An antibody Fv against the ClpS adaptor

Our starting design is an antibody Fv modelled against the ATP-dependent Clp protease adaptor ClpS from Bacteroidota. Every structure and every effect on binding described here is a computed prediction, not a measurement.

Target: MDSNYTSRPQKISSEDTDNQRQASLVLHNDDTNTFDYVMETLVEVCNHSLTQAEQCATITHYKGKCEVRSGPYYEMKELRYQLISRGLKASVDH

Starting design: VH: EVQLVQSGGGLVQPGRSLRLSCTASGFPFRIQQMSWVRQAPGKGLEWVGFINNKQEGGTTEYAASVKGRFTISRDDSKSIAYLQMNSLKTEDTAVYYCTRGKSMLRYWGQGTLVTVSS VL: DVVMTQSPLSLPVTPGEPASISCRSSQSLLLGLFRNALDWYLQKPGQSPQLLIYLASNRASGVPDRFSGSGSGTDFTLKISRVEAEDVGVYYCMQSLETSPPTFGPGTKVDIK

Predicted structure:
């Protein structure tokens, strides 16, 4: 392969398009984790500010769920896995 | 598992430049904020700066002691954060740590020694 | 910037005895009614810092229950109920208010006497 030649943009496959489409990561209320642990997890996994984490933990508690991040579907699935591995309940909506 | 593996560093003369690298794995690097913290020999921890994710603007902030001389950047395709240190001074001699986030800093790189000396 | 101070700066301890470290900030770290943007870190000799306490009073995962944090506003305390040899190192508080660059206290060196 010639690393110096101009390459054409490659068409995105239907699988790649699904992984790149916008999705929402949703945290669901649970009975086992403290409010402060939920905050720490949102800061660690979702890159929340302390204010965002407090707001989202509050909304989750009061309304049963809260969107905590949005972005490409593949990334939201990875974040969901990390939230679940830390004992939280989460889903990905798209 | 989350890992931050640092590279770069070494001995350089005052006025020279050096680039540190922090390679991340075990989490979606693209969405995370990355920070640099340094520690001069025998001294305490000093925050150096951070870079936010690109979706939220990719903004950077720096400590006054390094602003204008240091630049933090990121390559999301390689999951690497960089600290470019220009116009180095002897007081920049320190172990430099990368860490993930801005608060509740659970994950730290192993540290990279930078020595600025004639 | 928010200035953080710690006392004492050096704390020789006898294993099995309690230890207490104070941290003060130049402005309130409250995030509302009762949560504070204050972390504690331990740096053991030759190691990277490790998170001990977040939001002033919560132990990070894997931290022994002999460590506890308390305080609010501008005054905070880290306590070790029974010091063990592995607790040797330098303890730092750090504030992380959104309106300020993060700043660390100067550190408290805990050592066995």
């Amino acid at each position: 392969m010639d690393s110096n030649y101009t390459s054409r943009p490659q068409k995105i496959s239907s699988e790649d398009t699904d992984n790149q489409r916008q999705a929402s990561l949703v945290l669901h209320n649970d009975d086992t984790n403290t409010f402060d642990y939920v905050m720490e997890t949102l800061v660690e996994v979702c890159n929340h500010s302390l204010t965002q984490a407090e707001q989202c933990a509050t909304i989750t508690h009061y309304k049963g769920k809260c969107e905590v991040r949005s972005g490409p579907y593949y990334e939201m699935k990875e974040l969901r896995y990390q939230l679940i591995s830390r004992g939280l309940k989460a889903s990905v909506d798209h | 598992e989350v890992q931050l593996v640092q590279s770069g560093g070494g001995l350089v003369q005052p006025g020279r430049s050096l680039r540190l690298s922090c390679t991340a794995s075990g989490f979606p690097f693209r969405i995370q904020q990355m920070s640099w913290v340094r520690q001069a020999p025998g001294k305490g921890l000093e925050w150096v700066g951070f870079i936010n994710n690109k979706q939220e603007g990719g903004t950077t902030e720096y400590a006054a002691s390094v602003k204008g001389r240091f630049t933090i950047s990121r390559d999301d395709s390689k999951s690497i954060a960089y600290l470019q240190m220009n116009s180095l001074k002897t007081e920049d001699t320190a172990v430099y740590y990368c860490t993930r986030g801005k608060s509740m800093l659970r994950y730290w790189g192993q540290g990279t020694l930078v020595t600025v000396s004639s | 910037d928010v200035v953080m101070t710690q006392s004492p700066l050096s704390l020789p301890v006898t294993p099995g005895e309690p230890a207490s470290i104070s941290c003060r900030s130049s402005q309130s770290l409250l995030l509302g009614l009762f949560r504070n943007a204050l972390d504690w870190y331990l740096q053991k000799p030759g190691q990277s810092p490790q998170l001990l306490i977040y939001l002033a009073s919560n132990r990070a995962s894997g931290v022994p229950d002999r460590f506890s944090g308390s305080g609010s506003g501008t005054d905070f305390t880290l306590k070790i109920s029974r010091v063990e040899a592995e607790d040797v190192g330098v303890y730092y508080c750090m504030q992380s208010l959104e309106t300020s660059p993060p700043t660390f206290g100067p550190g408290t060196k805990v050592d066995i006497k």

Heavy and light chain residues carry the prefixes H: and L:, and unprefixed residues are the target's. Numbering runs sequentially along each chain.

The Fv sits across an acidic helix bearing Asp36, Glu40 and Glu44, with the light chain at the Asp36 end and CDR-H3 over the glutamates. CDR-H1 meets the Asn47 loop and the helix carrying Glu75 and Leu79, while CDR-H2 reaches Arg69 on a strand.

We begin in CDR-H1 with H:p.Ile31Asp. The isoleucine rests against Cys46, Arg69 and Leu79, and its backbone hydrogen-bonds to Asn47. The predicted affinity goes down. Aspartate trades all this for a hydrogen bond to Gln82, and H:Arg30 loses Glu75. A short, charged side chain probably suits this partly greasy patch poorly.

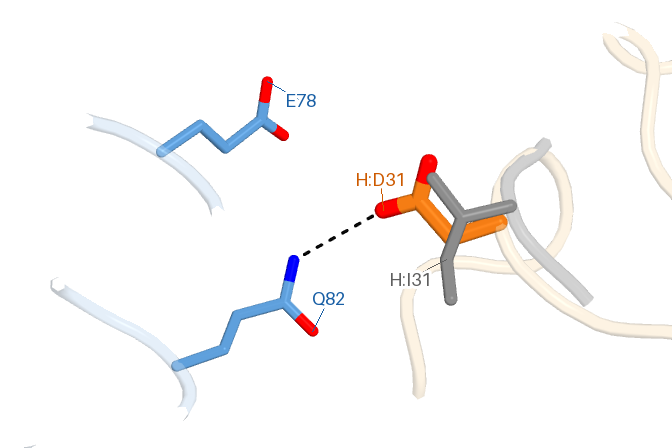
H:p.Ile31Asp near Glu78 and Gln82, with the old binder laid onto the new pose, the old side chain gray, the new one orange and target residues blue. In every panel, a dashed line is a polar contact in that particular model; the text counts only contacts that most of the models share.

H:p.Ile31Arg puts the opposite charge in place of the same packed isoleucine. In the model, this is a regression from the running best. Arginine touches Leu79 and pairs with Glu78, but Cys46, Arg69 and Asn47 are lost. The salt bridge apparently cannot replace the isoleucine's fit.

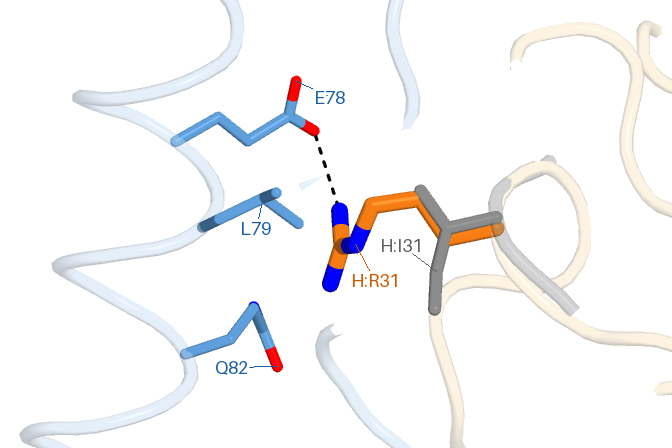
H:p.Ile31Arg with Glu78, Leu79 and Gln82, the old binder laid onto the new pose.

In CDR-H2, H:p.Asn53Ser shortens a residue that only grazes Asn47 and Arg69. It is likely neutral for binding, and we leave it behind. Serine still brushes Arg69, so this position seems to contribute little.

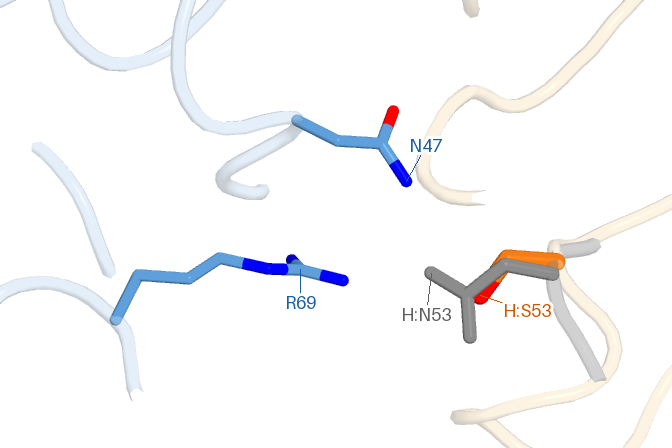
H:p.Asn53Ser beside Asn47 and Arg69.

Next is H:p.Gln33Ala, at a CDR-H1 residue that holds Asn47 through its backbone. Predicted binding goes up sharply, and this becomes the running best. The backbone bond survives, H:Gln55 gains a hydrogen bond to Arg69, and L:Glu98 settles against Thr51. Removing a long side chain may let the surrounding loops seat better.

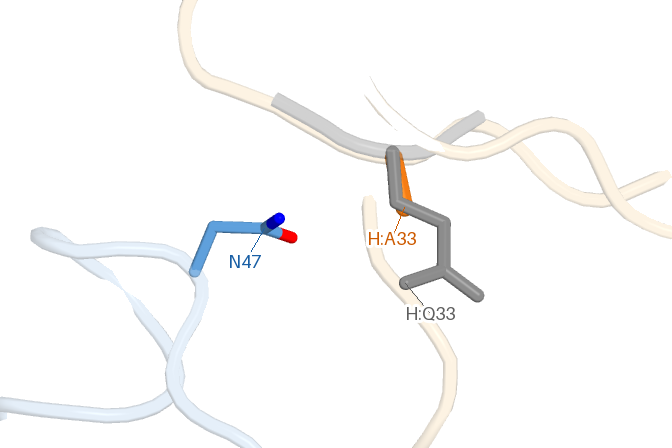
H:p.Gln33Ala beside Asn47.

In CDR-L2, L:p.Asn58Arg replaces an asparagine that lies against Asp36 and hydrogen-bonds to it. The mutation seems, by prediction, to diminish affinity. Arginine does form a salt bridge with Asp36, but L:Tyr54 loses its contact there. The spot may be too tight for a longer side chain.

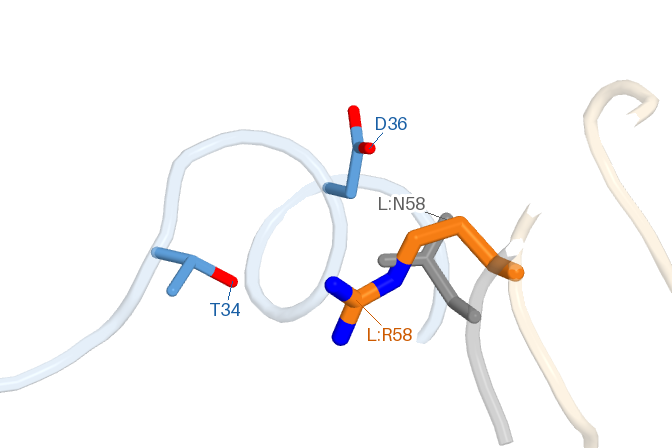
L:p.Asn58Arg with Thr34 and Asp36.

L:p.Arg35Leu changes a CDR-L1 arginine that lies along Phe35 and Met39 and forms salt bridges with Asp36 and Glu54. Built into the running best, it is predicted to loosen binding greatly. Leucine touches Met39 and Glu54 but gives up Phe35 and both bridges. Arginine probably fits because it offers a hydrocarbon stem and a charged tip together.

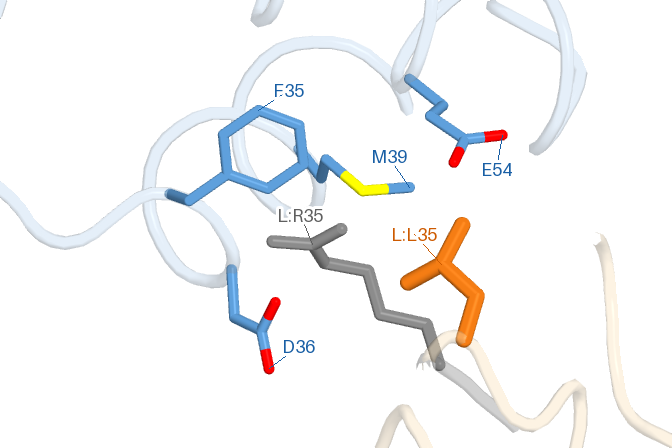
L:p.Arg35Leu among Phe35, Asp36, Met39 and Glu54.

We return to the heavy chain for H:p.Ile31Lys, where isoleucine now contacts Arg69, Leu79 and, by its backbone, Asn47. The computed affinity falls steeply. Lysine lies against Glu75 and Leu79, abandoning Arg69 and Asn47. All three charged replacements lose those two partners, suggesting that a compact hydrophobic residue holds the loop in place.

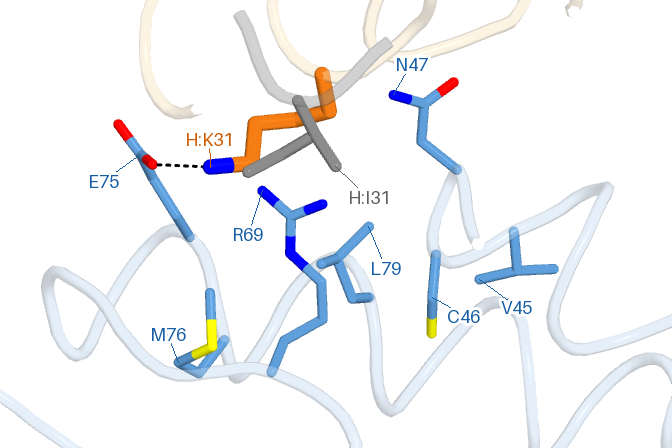
H:p.Ile31Lys with nearby residues including Asn47, Arg69, Glu75 and Leu79.

L:p.Leu31Tyr enlarges a CDR-L1 residue resting on Leu50. The prediction shows essentially no change from the running best, so leucine stays. Tyrosine rests on Leu50 too, and the ring apparently adds nothing useful.

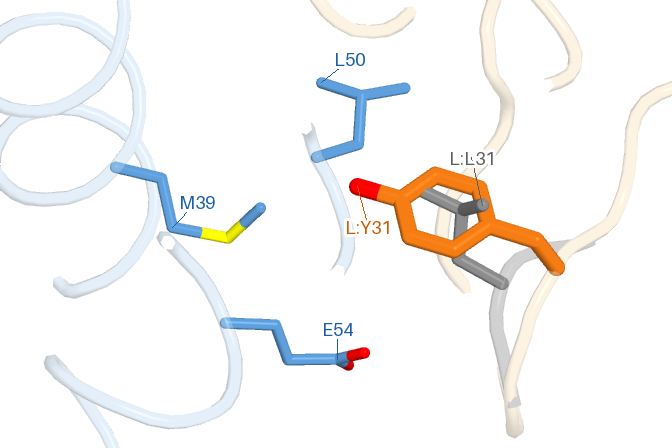
L:p.Leu31Tyr with Met39, Leu50 and Glu54.

L:p.Arg35Phe puts a ring in place of the arginine spanning Phe35, Met39, Asp36 and Glu54. It is likely detrimental to binding, according to the model. Phenylalanine touches all four but makes no salt bridge. Its broader packing may explain why it costs less than leucine, while both point to the value of the charge.

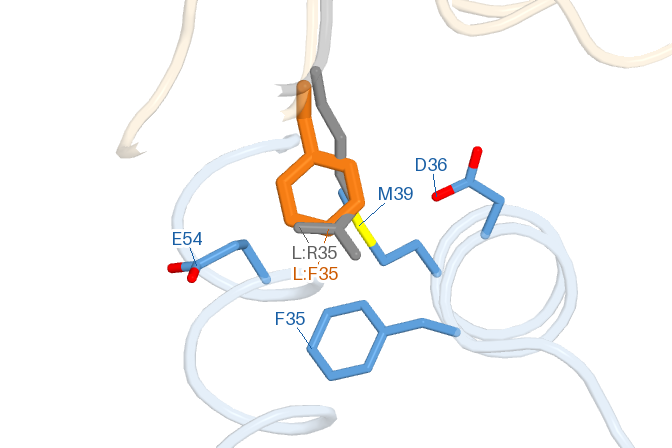
L:p.Arg35Phe among Phe35, Asp36, Met39 and Glu54.

With L:p.Asn58His we revisit the asparagine hydrogen-bonded to Asp36. Predicted binding goes down a long way. Yet histidine keeps both the bond and the packing, so the contacts do not explain the loss. We can say only that both larger residues fare worse than asparagine.

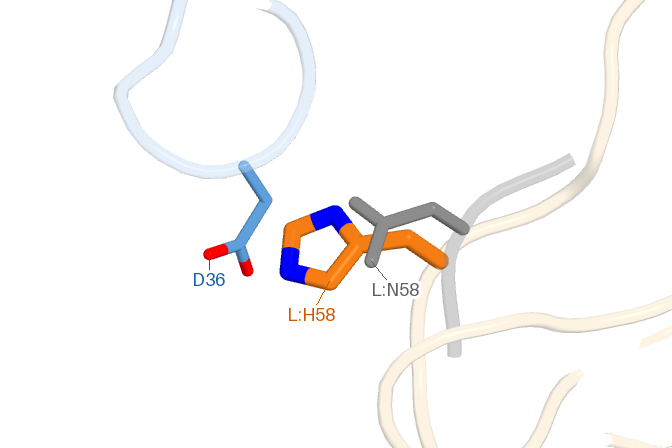
L:p.Asn58His beside Asp36.

In CDR-L3, L:p.Ser96Tyr replaces a serine that just skims Leu50. It appears to leave the modelled affinity intact and is not kept. Tyrosine now packs against Leu50, but L:Leu55 loses Met39 and L:Glu98 loses its bond to Ser49, so gains and losses may cancel.

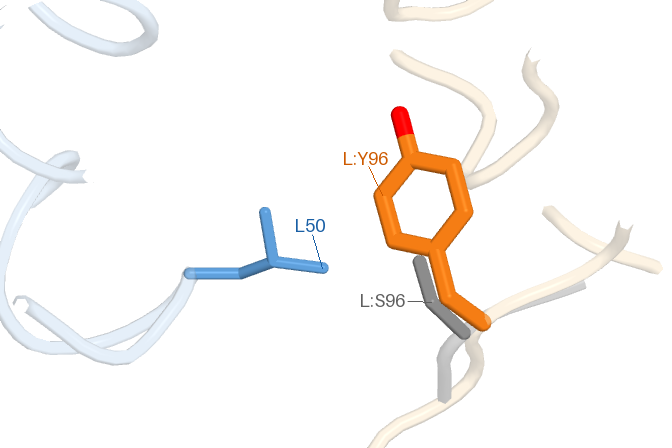
L:p.Ser96Tyr beside Leu50.

H:p.Pro28Leu alters a CDR-H1 proline that leans on Glu78. Introduced into the running best, it is predicted to tighten binding, and we carry it forward. Leucine lies against Glu75 instead, and H:Arg30 regains its packing there, although H:Arg106 loses its bridge to Glu40. A more flexible backbone and a longer nonpolar side chain may fit this helix better.

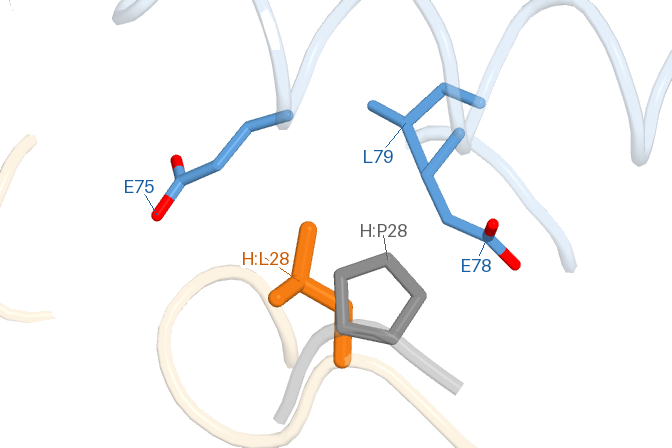
H:p.Pro28Leu with Glu75, Glu78 and Leu79.

L:p.Phe34Gly removes a CDR-L1 ring with no lasting contact to the target. The predicted affinity stays flat, and the running best stands. Glycine only grazes Glu54, and the backbone of L:Gly32 gains a bond to that residue. The ring seems dispensable for the interface.

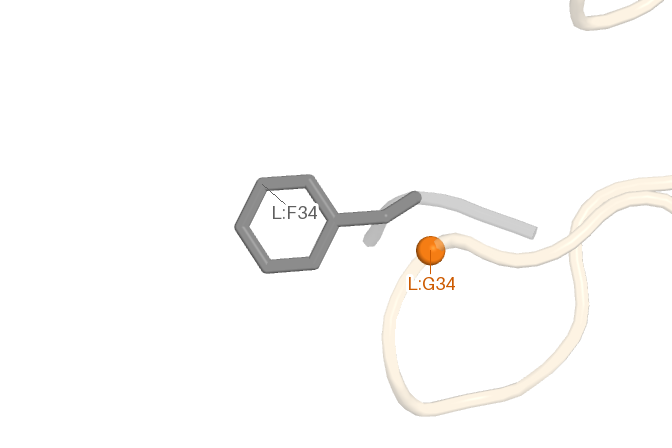
L:p.Phe34Gly, with no target residue close enough to draw.

H:p.Gln32Gly removes a CDR-H1 side chain that hydrogen-bonds to the backbone of Glu44. The model makes this a regression from the running best. Glycine merely brushes Asn47, and H:Arg100 loses its salt bridge to Glu44, though H:Arg106 picks up Glu40 and Glu44. The glutamine probably helps secure the end of this helix.

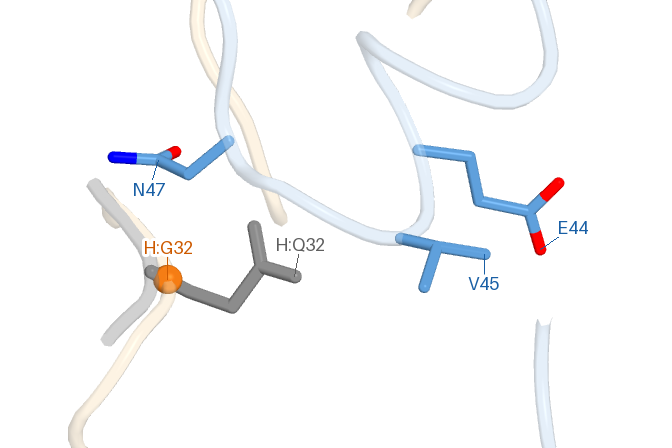
H:p.Gln32Gly with Glu44, Val45 and Asn47.

L:p.Ser100Pro changes a CDR-L3 serine that has no stable hold on the target. It is expected to be neutral for binding and is set aside. Proline makes no steady contact either, which fits a position outside the interface.

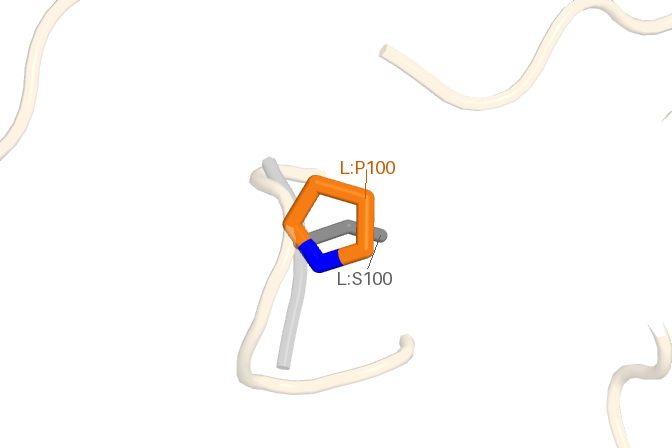
L:p.Ser100Pro, with no target residue close enough to draw.

H:p.Ala33Ser adds a hydroxyl to the alanine whose backbone holds Asn47. Predicted binding stays put, so alanine remains. Serine keeps that bond and adds its own to Asn47, but H:Asn52 loses one to the same residue. This looks like an even exchange, with small size mattering more than polarity.

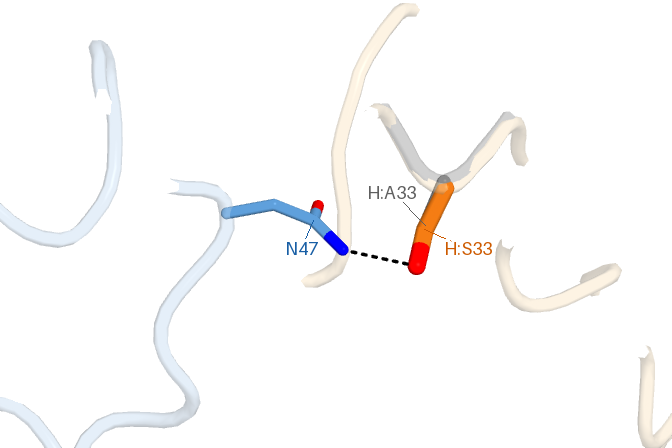
H:p.Ala33Ser beside Asn47.

The best design overall carries H:p.Pro28Leu/p.Gln33Ala with an unchanged light chain. It is predicted to bind far better than the start, through a confidently modelled interface.

Final design: VH: EVQLVQSGGGLVQPGRSLRLSCTASGFLFRIQAMSWVRQAPGKGLEWVGFINNKQEGGTTEYAASVKGRFTISRDDSKSIAYLQMNSLKTEDTAVYYCTRGKSMLRYWGQGTLVTVSS VL: DVVMTQSPLSLPVTPGEPASISCRSSQSLLLGLFRNALDWYLQKPGQSPQLLIYLASNRASGVPDRFSGSGSGTDFTLKISRVEAEDVGVYYCMQSLETSPPTFGPGTKVDIK

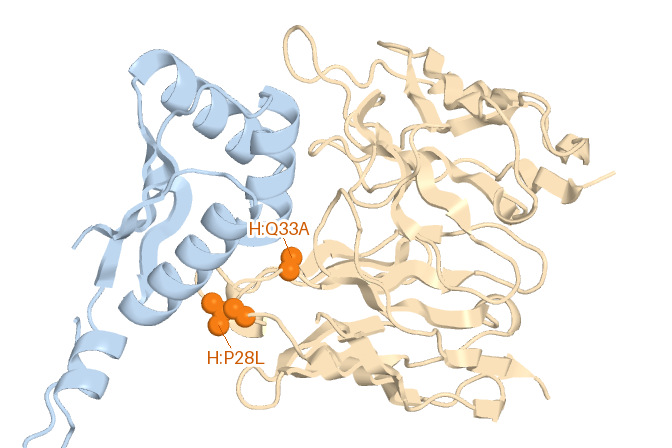
The whole final complex, with the target pale blue, the binder pale orange and the side chains changed from the start as orange spheres.

So what does this target want? Around Asn47, the predictions favor a small residue at H:33, alanine or serine, a hydrophobic isoleucine at H:31 against Arg69 and Leu79, and a glutamine at H:32 reaching the Glu44 backbone. Beside Glu75, they prefer leucine to proline at H:28. Around Asp36, they favor arginine at L:35 for packing and charge together, and a compact, hydrogen-bonding asparagine at L:58. H:Arg100, H:Met104 and L:Glu98 also make modelled contacts, but were never varied.

The predictions argue against charge at H:31, uncharged hydrophobic residues at L:35, bulk at L:58 and glycine at H:32. The mutations tried at H:53, L:31, L:34, L:96 and L:100 make little computed difference. Even on this acidic surface, a new salt bridge is not favored when it displaces a good fit.